Antibody Fv edits against a bacterial lipoyl-binding domain-containing protein

Target sequence: MRHPITYEQTGGEGGDAAVAEWLVKVGDEVSQGQAVVEVDVDKVITEIAAPETGLLVQIDIEVDEPVLPGQVLGYIESEN

Starting Fv, with heavy (HC) and light (LC) chains each numbered sequentially: VH: EVQLVESGGGLVQPGGSLRLSCAASGFDSPIREYHWVRQAPGKGLEWVASIWVRFGMTYYADSVKGRFTISADTSKNTAYLQMNSLRAEDTAVYYCARPNPEEGSPRNFLYWGQGTLVTVSS VL: DIQMTQSPSSLSASVGDRVTITCRASQSIGNSAAWYQQKPGKAPKLLIYSRRNLQSGVPSRFSGSRSGTDFTLTISSLQPEDFATYYCQQDHSFVYTFGQGTKVEIK

Predicted structure:
């Protein structure tokens, strides 16, 4: 079952956002709640956590690419 | 000494079956993932299948999906590739491979076996 | 599936030459490209990962770079042991794909 890793801009309005760093790679095992990607929102780094335990299978937004609110950054696949 | 050793290759007729093994040794921790990559004579590399043992997840190239099954026996540190309905285009050297198991390391294939030859011909 | 189109398919070069091999991804893969070296009868050897990082033990004459979806392997001064076939690989998503290979031959 694939679970999207989603950028949610809930802490404020109006900053430019971009992926600053992926902390994990495709093929890495991740745990629910583990930080997997950092997004730079108007020079402030926000960590985004894995929504489920599983395997990172896809990255959709690469480092330095812009991110819009609600946009899917990548996918985790779980057996559960 | 870390090693991956493939076995089980041989000559088989079209429509036949073979089971390949990849025995892993010398690694400090349980093997979490195995990959099969094949290379037809005089041709390039083709990824075939992968297994993540902890989650029981398997992935296949479209060219083998439905015909090949990857599995693992963690008690033996061994992966298997069951190949059914073999075709001439499956003729290749089959490599077992895996990434560096260290945390934070790249997931590219650092460790490779010597390969085992599968020949499918009538 | 992400396709990796590698060029040239072969080249001839002399010891000391600068050699450049290119791989183009069919879509954005960020920095998720690797390079392998393979000699006849041997398994591939990882050279470069994440577009430019040298694997431990790989000489500094090897370098990698990216421009958009174009990835380049450069050997700054070719040595006798560098005559081999080179493959790029994408590891951006599953269904890993390799380029078709570039054979580097002695001139």
């Amino acid at each position: 079952m694939r679970h999207p890793i989603t950028y949610e801009q809930t802490g404020g309005e109006g900053g430019d956002a971009a992926v600053a760093e992926w902390l994990v790679k495709v093929g890495d095992e991740v745990s629910q709640g583990q930080a997997v990607v950092e997004v730079d929102v108007d020079k402030v780094i926000t960590e985004i956590a894995a929504p489920e335990t599983g395997l990172l299978v896809q990255i959709d937004i690469e480092v330095d690419e812009p991110v819009l609110p609600g946009q899917v950054l990548g996918y985790i696949e779980s057996e559960n | 000494e870390v090693q991956l050793v493939e076995s089980g290759g041989g000559l088989v007729q079209p429509g036949g079956s073979l089971r390949l093994s990849c025995a892993a040794s010398g690694f400090d921790s349980p093997i979490r993932e195995y990959h099969w990559v094949r290379q037809a004579p005089g041709k390039g590399l083709e990824w075939v299948a992968s297994i993540w043992v902890r989650f029981g997840m398997t992935y296949y190239a479209d060219s083998v999906k439905g015909r090949f099954t990857i599995s693992a026996d963690t008690s033996k540190n061994t992966a298997y590739l069951q190949m059914n309905s073999l075709r001439a285009e499956d003729t290749a050297v089959y490599y077992c491979a895996r990434p560096n198991p260290e945390e934070g390391s790249p997931r590219n294939f650092l460790y490779w076996g010597q390969g085992t030859l599968v020949t499918v011909s009538s | 599936d992400i396709q990796m189109t590698q060029s040239p398919s072969s080249l001839s070069a002399s010891v000391g030459d600068r050699v450049t091999i290119t791989c183009r991804a069919s879509q954005s893969i960020g920095n998720s490209a690797a390079w392998y070296q393979q000699k006849p009868g041997k398994a591939p050897k990882l050279l470069i990962y994440s577009r430019r990082n040298l694997q431990s033990g790989v000489p500094s004459r090897f370098s990698g770079s990216r421009s958009g979806t174009d990835f380049t392997l450069t050997i700054s001064s070719l040595q006798p042991e560098d005559f081999a076939t080179y493959y790029c690989q994408q590891d951006h998503s599953f269904v890993y794909t390799f380029g078709q290979g570039t054979k580097v031959e002695i001139k």

All structures and binding effects here were computed, and none should be taken as an experimental result.

1. HC R32G+Y59V was predicted to bind about as well as the starting design, which remained the reference. Tyr59 in CDR-H2 had packed against target Leu55 and Glu77 and hydrogen-bonded to the latter, while Arg32 in CDR-H1 had only grazed target Glu29. Neither smaller replacement held a steady contact. The pose shifted: HC Met57 and Arg107 lost some packing, but HC Arg54 gained a salt bridge to target Glu79 and HC Phe55 reached target Leu55 and Ser78, which may have offset the losses.

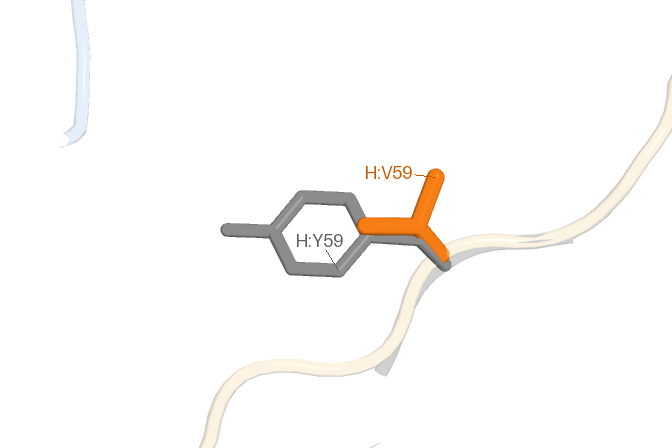
HC Y59V, with the old binder laid onto the new pose, in the close-up colours of gray for the old side chain, orange for the new and blue for target residues, none of which is near enough to appear here. Dashes in these pictures mark polar contacts in a single prediction; the description keeps to bonds found in a majority of the models.

2. LC H92Y was a poorer predicted binder and was dropped. His92 in CDR-L3 had packed against target Ile59 and Glu62, hydrogen-bonding to the backbone of the first and the side chain of the second. The tyrosine variant could not be placed reliably. A longer ring with different hydrogen-bonding geometry may have suited this polar spot less well.

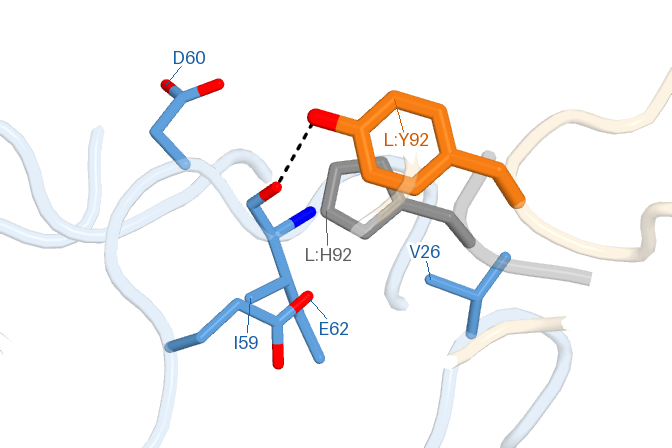
LC H92Y with target Val26, Ile59, Asp60 and Glu62.

3. LC D91E was expected to be a weaker binder, so the reference stood. Asp91 in CDR-L3 had only brushed target Val26, and the glutamate version gave no dependable pose. Since the charge was unchanged, the extra length was the likelier problem, though the contacts did not show why.

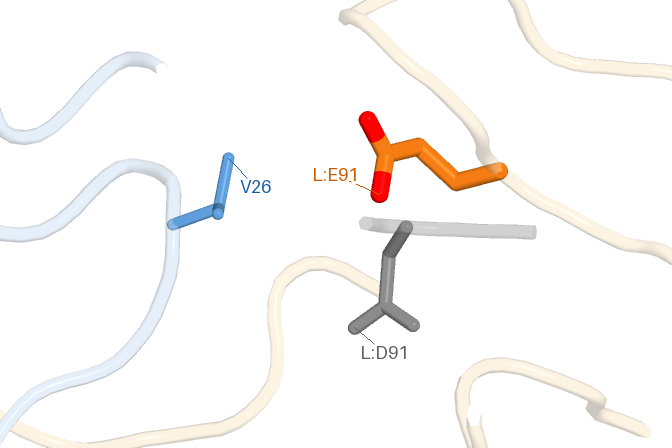
LC D91E beside target Val26.

4. HC G104P was predicted to bind better and became the reference. Gly104 in CDR-H3 had made marginal contact with target Lys25, and proline had no steady contact at all. Elsewhere, LC Asp91 gained a salt bridge to target Lys25 and HC Phe55 picked up target Leu55. Proline restricts the backbone, so it plausibly helped indirectly by holding the loop in a useful shape.

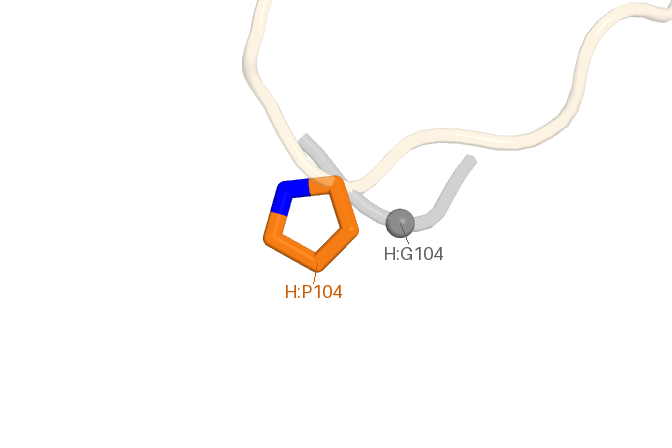
HC G104P, with no target residue close enough to be drawn.

5. For LC S93I the predicted effect was strongly negative, and the edit was discarded. Ser93 in CDR-L3 had lain just at the edge of target Val26, and with isoleucine the binder's placement became uncertain. A bulky, branched side chain may have disturbed the loop between LC His92 and Phe94, both of which contacted the target.

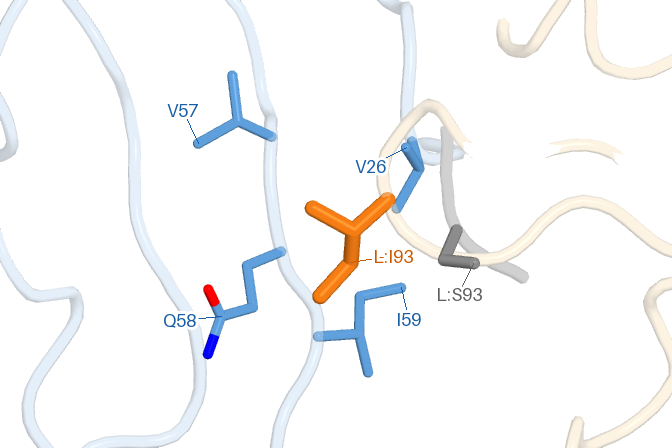
LC S93I laid onto the earlier pose, with target Val26, Val57, Gln58 and Ile59.

6. LC D91S was predicted to bind far worse and was not kept. Asp91 now formed a salt bridge with target Lys25, which neutral serine could not replace, and no convincing pose emerged. Taken with the glutamate result, this suggested that both the charge and the short reach of aspartate mattered.

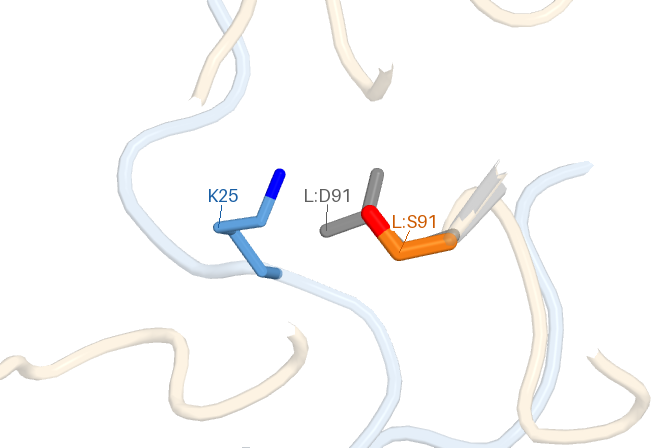
LC D91S laid onto the earlier pose, next to target Lys25.

7. LC S32F+F94L was a much poorer predicted binder, leaving the reference unchanged. Ser32 in CDR-L1 had skimmed target Lys25, while Phe94 in CDR-L3 had covered a nonpolar patch of target Val26, Gly27, Leu55 and Val57. The variant had no trustworthy pose. Crowding at position 32 and reduced coverage at 94 were both plausible, and this candidate could not separate them.

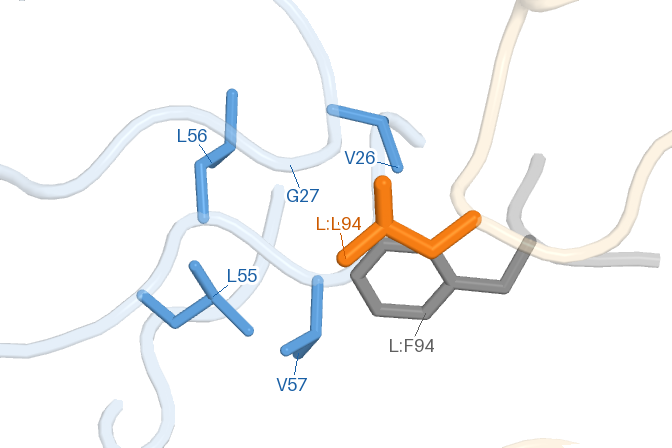
LC F94L laid onto the earlier pose, with target Val26, Gly27, Leu55, Leu56 and Val57.

8. HC F55Y was expected to be a weaker binder and was set aside. Phe55 in CDR-H2 had rested on target Glu29, Gly54, Leu55 and Glu79. Tyrosine hydrogen-bonded to Glu29 and extended the packing to Glu77 and Ser78, and HC Arg54 gained a salt bridge to target Glu79. However, HC Trp52 lost its packing and backbone hydrogen bond at target Gly27, and HC Arg107 left target Lys25. Accommodating the hydroxyl may have cost the neighbours more than it returned.

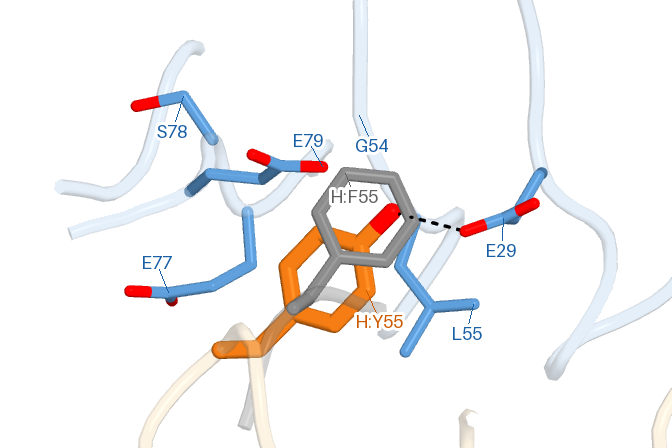
HC F55Y among target Glu29, Gly54, Leu55, Glu77, Ser78 and Glu79.

9. HC I31D+W52F was expected to be a stronger binder, and both edits entered the reference. Position 31 in CDR-H1 had no steady contact before or after. In CDR-H2, Phe52 kept the packing on target Leu55 but gave up tryptophan's contacts with Gly27. HC Pro104 gained a backbone-to-backbone hydrogen bond with target Glu29, HC Arg54 a salt bridge to target Glu79, and HC Phe55 packing on target Ser78, while HC Phe55, Met57 and Arg107 shed some other packing. The smaller ring may have let the loops settle differently, but neither edit could be credited alone.

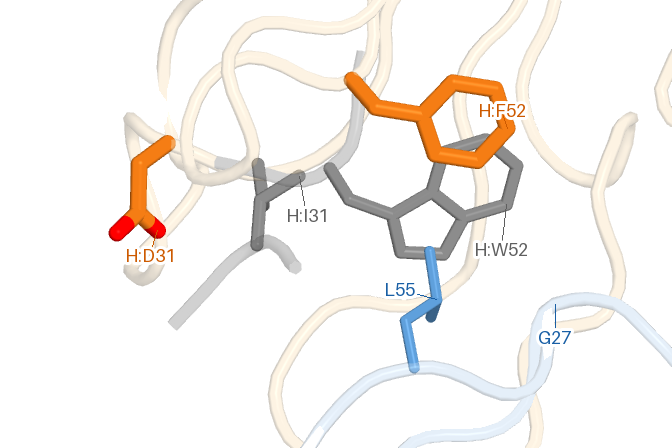
HC I31D+W52F with target Gly27 and Leu55.

10. The predicted effect of HC F52W+F55N was large and negative, so neither edit was kept. Phe52 had sat on target Leu55, and Phe55 on target Gly54, Leu55, Ser78 and Glu79. The variant could not be docked with confidence. Because tryptophan had been workable earlier, replacing the broad ring at 55 with a small polar amide was the likelier cause, although it was not tested alone.

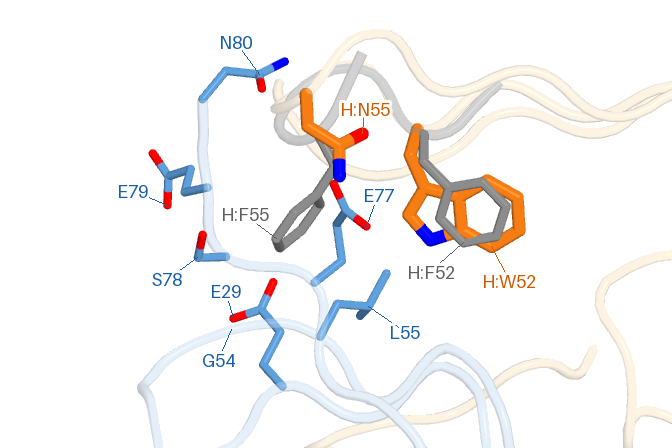
HC F52W+F55N laid onto the earlier pose, with target residues including Glu29, Gly54, Leu55, Ser78 and Glu79.

11. LC F94L alone was predicted to bind about the same, and the reference kept phenylalanine. Leucine held on to target Val26 and Val57 but no longer reached Gly27 or Leu55. HC Arg32, Arg54 and Phe55 gained packing on target Glu29, while the salt bridge to target Glu79 and some HC Phe55 packing disappeared. A smaller hydrophobe thus seemed adequate. This cast suspicion on LC S32F in candidate 7, though the reference had changed since then.

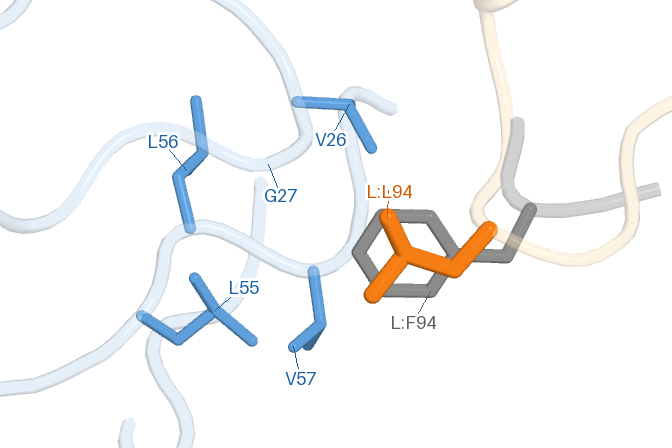
LC F94L over target Val26, Gly27, Leu55, Leu56 and Val57.

12. HC F55Y, now alongside HC Phe52, had an essentially neutral predicted effect and was not adopted. Tyrosine retained the packing on target Gly54, Leu55, Ser78 and Glu79 and added Glu77. Unlike in candidate 8, it made no hydrogen bond to target Glu29 and its neighbours lost nothing, suggesting that the cost of the hydroxyl depended on its surroundings.

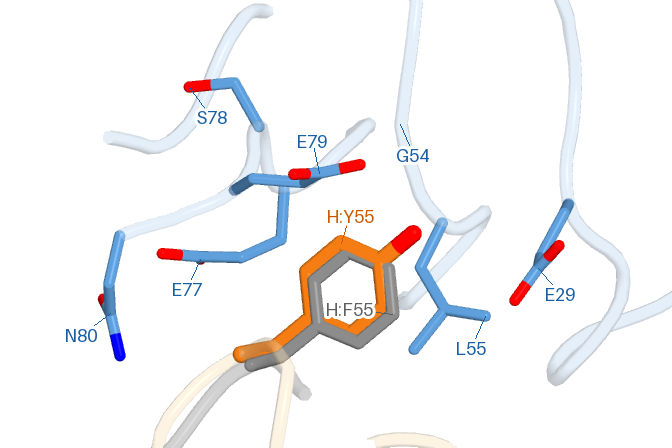
HC F55Y with target residues including Gly54, Leu55, Glu77, Ser78 and Glu79.

13. LC S28N was a better predicted binder and became the reference. Ser28 in CDR-L1 had simply packed against target Glu62. Asparagine kept that contact and added hydrogen bonds to the target's Val63 backbone and Glu65 side chain. Its longer reach and amide group appeared well matched to this acidic loop.

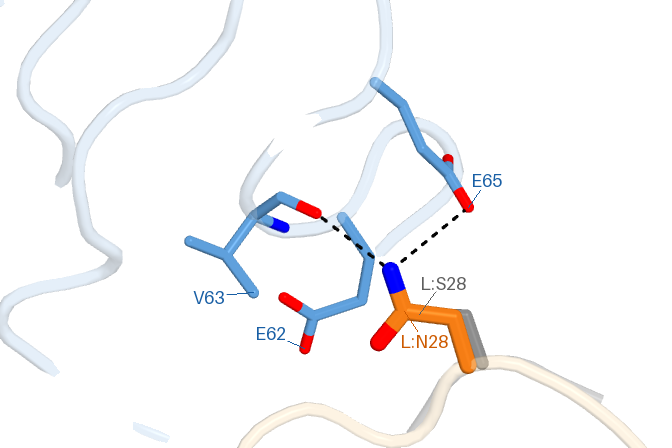
LC S28N against target Glu62, Val63 and Glu65.

14. LC N28Y was predicted to bind worse, so asparagine stayed. Tyrosine packed on target Glu62 and Val63 but lost the hydrogen bonds to Val63 and Glu65. LC His92 also lost its packing on target Ile59 and Glu62. The loop seemed to reward well-placed polar groups more than added bulk.

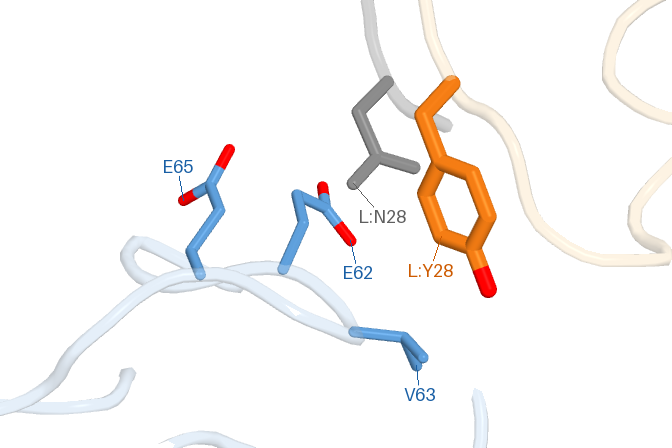
LC N28Y against target Glu62, Val63 and Glu65.

15. With LC Asn28 in place, HC F55Y left predicted binding roughly unchanged and was again passed over. Both rings packed on target Gly54, Leu55, Glu77, Ser78 and Glu79. The tyrosine variant lacked the hydrogen bond from the residue's backbone to target Asn80, and HC Pro106 lost its packing on target Gly27. The shared aromatic surface apparently did most of the work.

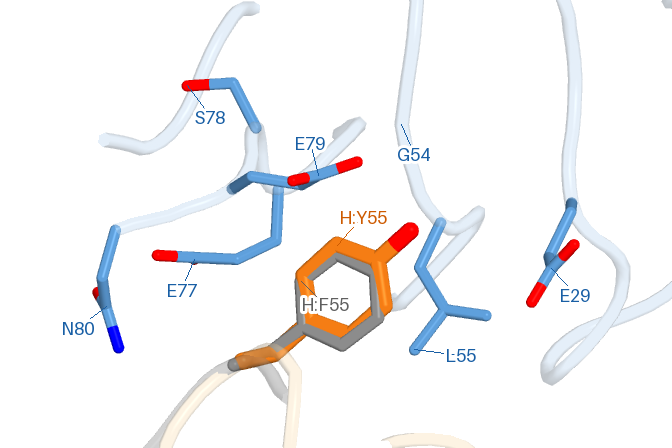
HC F55Y with target residues including Gly54, Leu55, Glu77, Ser78, Glu79 and Asn80.

16. HC P30Y was neither a better nor a poorer predicted binder, and the reference stood. Neither proline nor tyrosine at this CDR-H1 position made steady contact with the target, so the added ring presumably had nothing to engage.

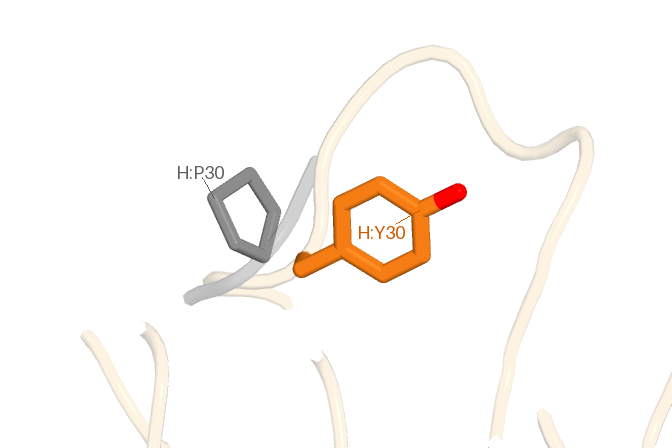
HC P30Y, with no target residue within drawing range.

17. HC G56R + LC G30S was expected to be a much weaker binder and was rejected. HC Gly56 in CDR-H2 had grazed target Asn80, and arginine found no steady partner. LC Gly30 in CDR-L1 had lightly touched target Glu62 and Val63, whereas serine hydrogen-bonded to Glu62 and the Val63 backbone and packed on Val63. LC Asn31 gained a hydrogen bond to target Glu21, but HC Met57 lost target Glu77 and LC Phe94 lost target Leu55. These changes hardly explained so large a drop. Either glycine may have allowed a backbone shape that other residues disfavor.

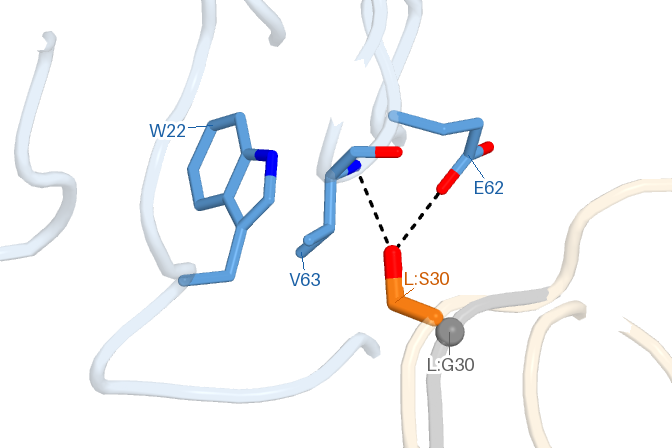
LC G30S with target Trp22, Glu62 and Val63.

18. HC F55Y + LC H92Y was predicted to bind worse and was not carried forward. LC Tyr92 matched histidine's packing on target Ile59 and Glu62 and its hydrogen bond to Glu62. HC Tyr55 kept its packing and hydrogen-bonded to target Glu29, but the backbone bond to target Asn80 was lost, as was the HC Arg54 salt bridge to target Glu79. Each edit had been unfavorable alone on an earlier reference, so either could have contributed.

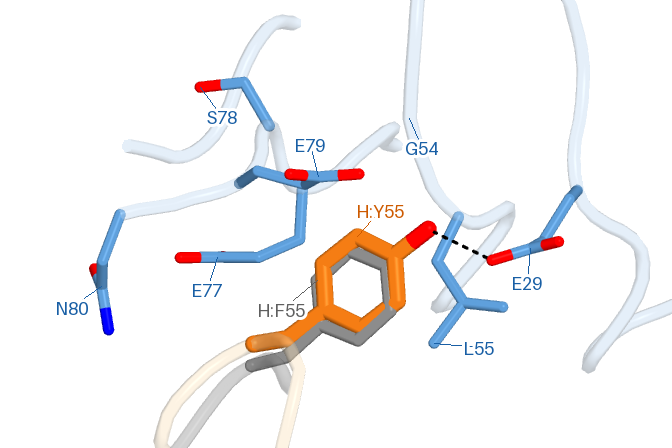
HC F55Y with target residues including Glu29, Gly54, Leu55, Glu79 and Asn80.

The best design was candidate 13, carrying HC I31D+W52F+G104P and LC S28N. It was predicted to bind far better than the starting design, with a confidently modelled interface.

Final sequence: VH: EVQLVESGGGLVQPGGSLRLSCAASGFDSPDREYHWVRQAPGKGLEWVASIFVRFGMTYYADSVKGRFTISADTSKNTAYLQMNSLRAEDTAVYYCARPNPEEPSPRNFLYWGQGTLVTVSS VL: DIQMTQSPSSLSASVGDRVTITCRASQNIGNSAAWYQQKPGKAPKLLIYSRRNLQSGVPSRFSGSRSGTDFTLTISSLQPEDFATYYCQQDHSFVYTFGQGTKVEIK

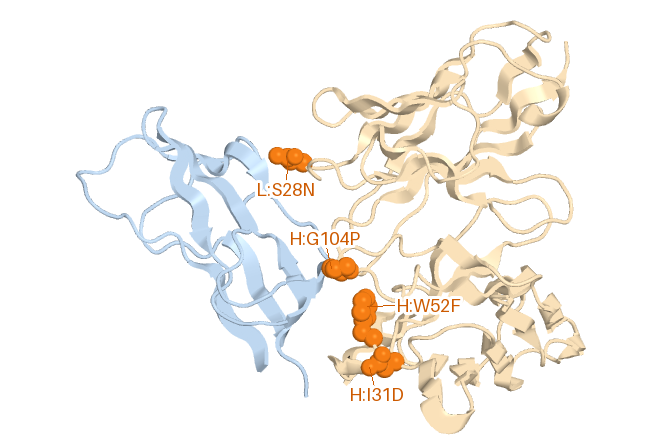
The final complex, with the target in pale blue, the binder in pale orange and side chains that differ from the start as orange spheres.

On the heavy chain, the predictions favored aromatic coverage of the target strands around Gly54, Leu55, Glu77 and Ser78. Phenylalanine suited HC 55, where tyrosine was at best equal. HC Phe52, introduced together with Asp31, rested on target Leu55, and HC Met57 packed on target Val57 and Glu77. HC Arg54 supplied a positive charge for target Glu29 and Glu79. In CDR-H3, proline was preferred to glycine at 104, and Pro104, Ser105 and Pro106 hydrogen-bonded to target Glu29, Asp28 and Lys25 respectively.

On the light chain, they favored a hydrophobe at 94, phenylalanine or leucine, over target Val26 and Val57. The acidic target loop from Glu62 to Glu65 was best served by compact hydrogen-bonding side chains, Asn28 and His92. Aspartate was preferred at 91, although its salt bridge to target Lys25 was not among the final design's main contacts.

The predictions argued against tyrosine at LC 28 or 92, isoleucine at LC 93, and lengthening or neutralizing LC Asp91. Evidence from paired edits also suggested caution with a large ring at LC 32, a small polar residue at HC 55, and replacing the glycines at HC 56 and LC 30. An added hydrogen bond was not enough by itself, and several candidates that gained one while losing contacts elsewhere were poorer predicted binders.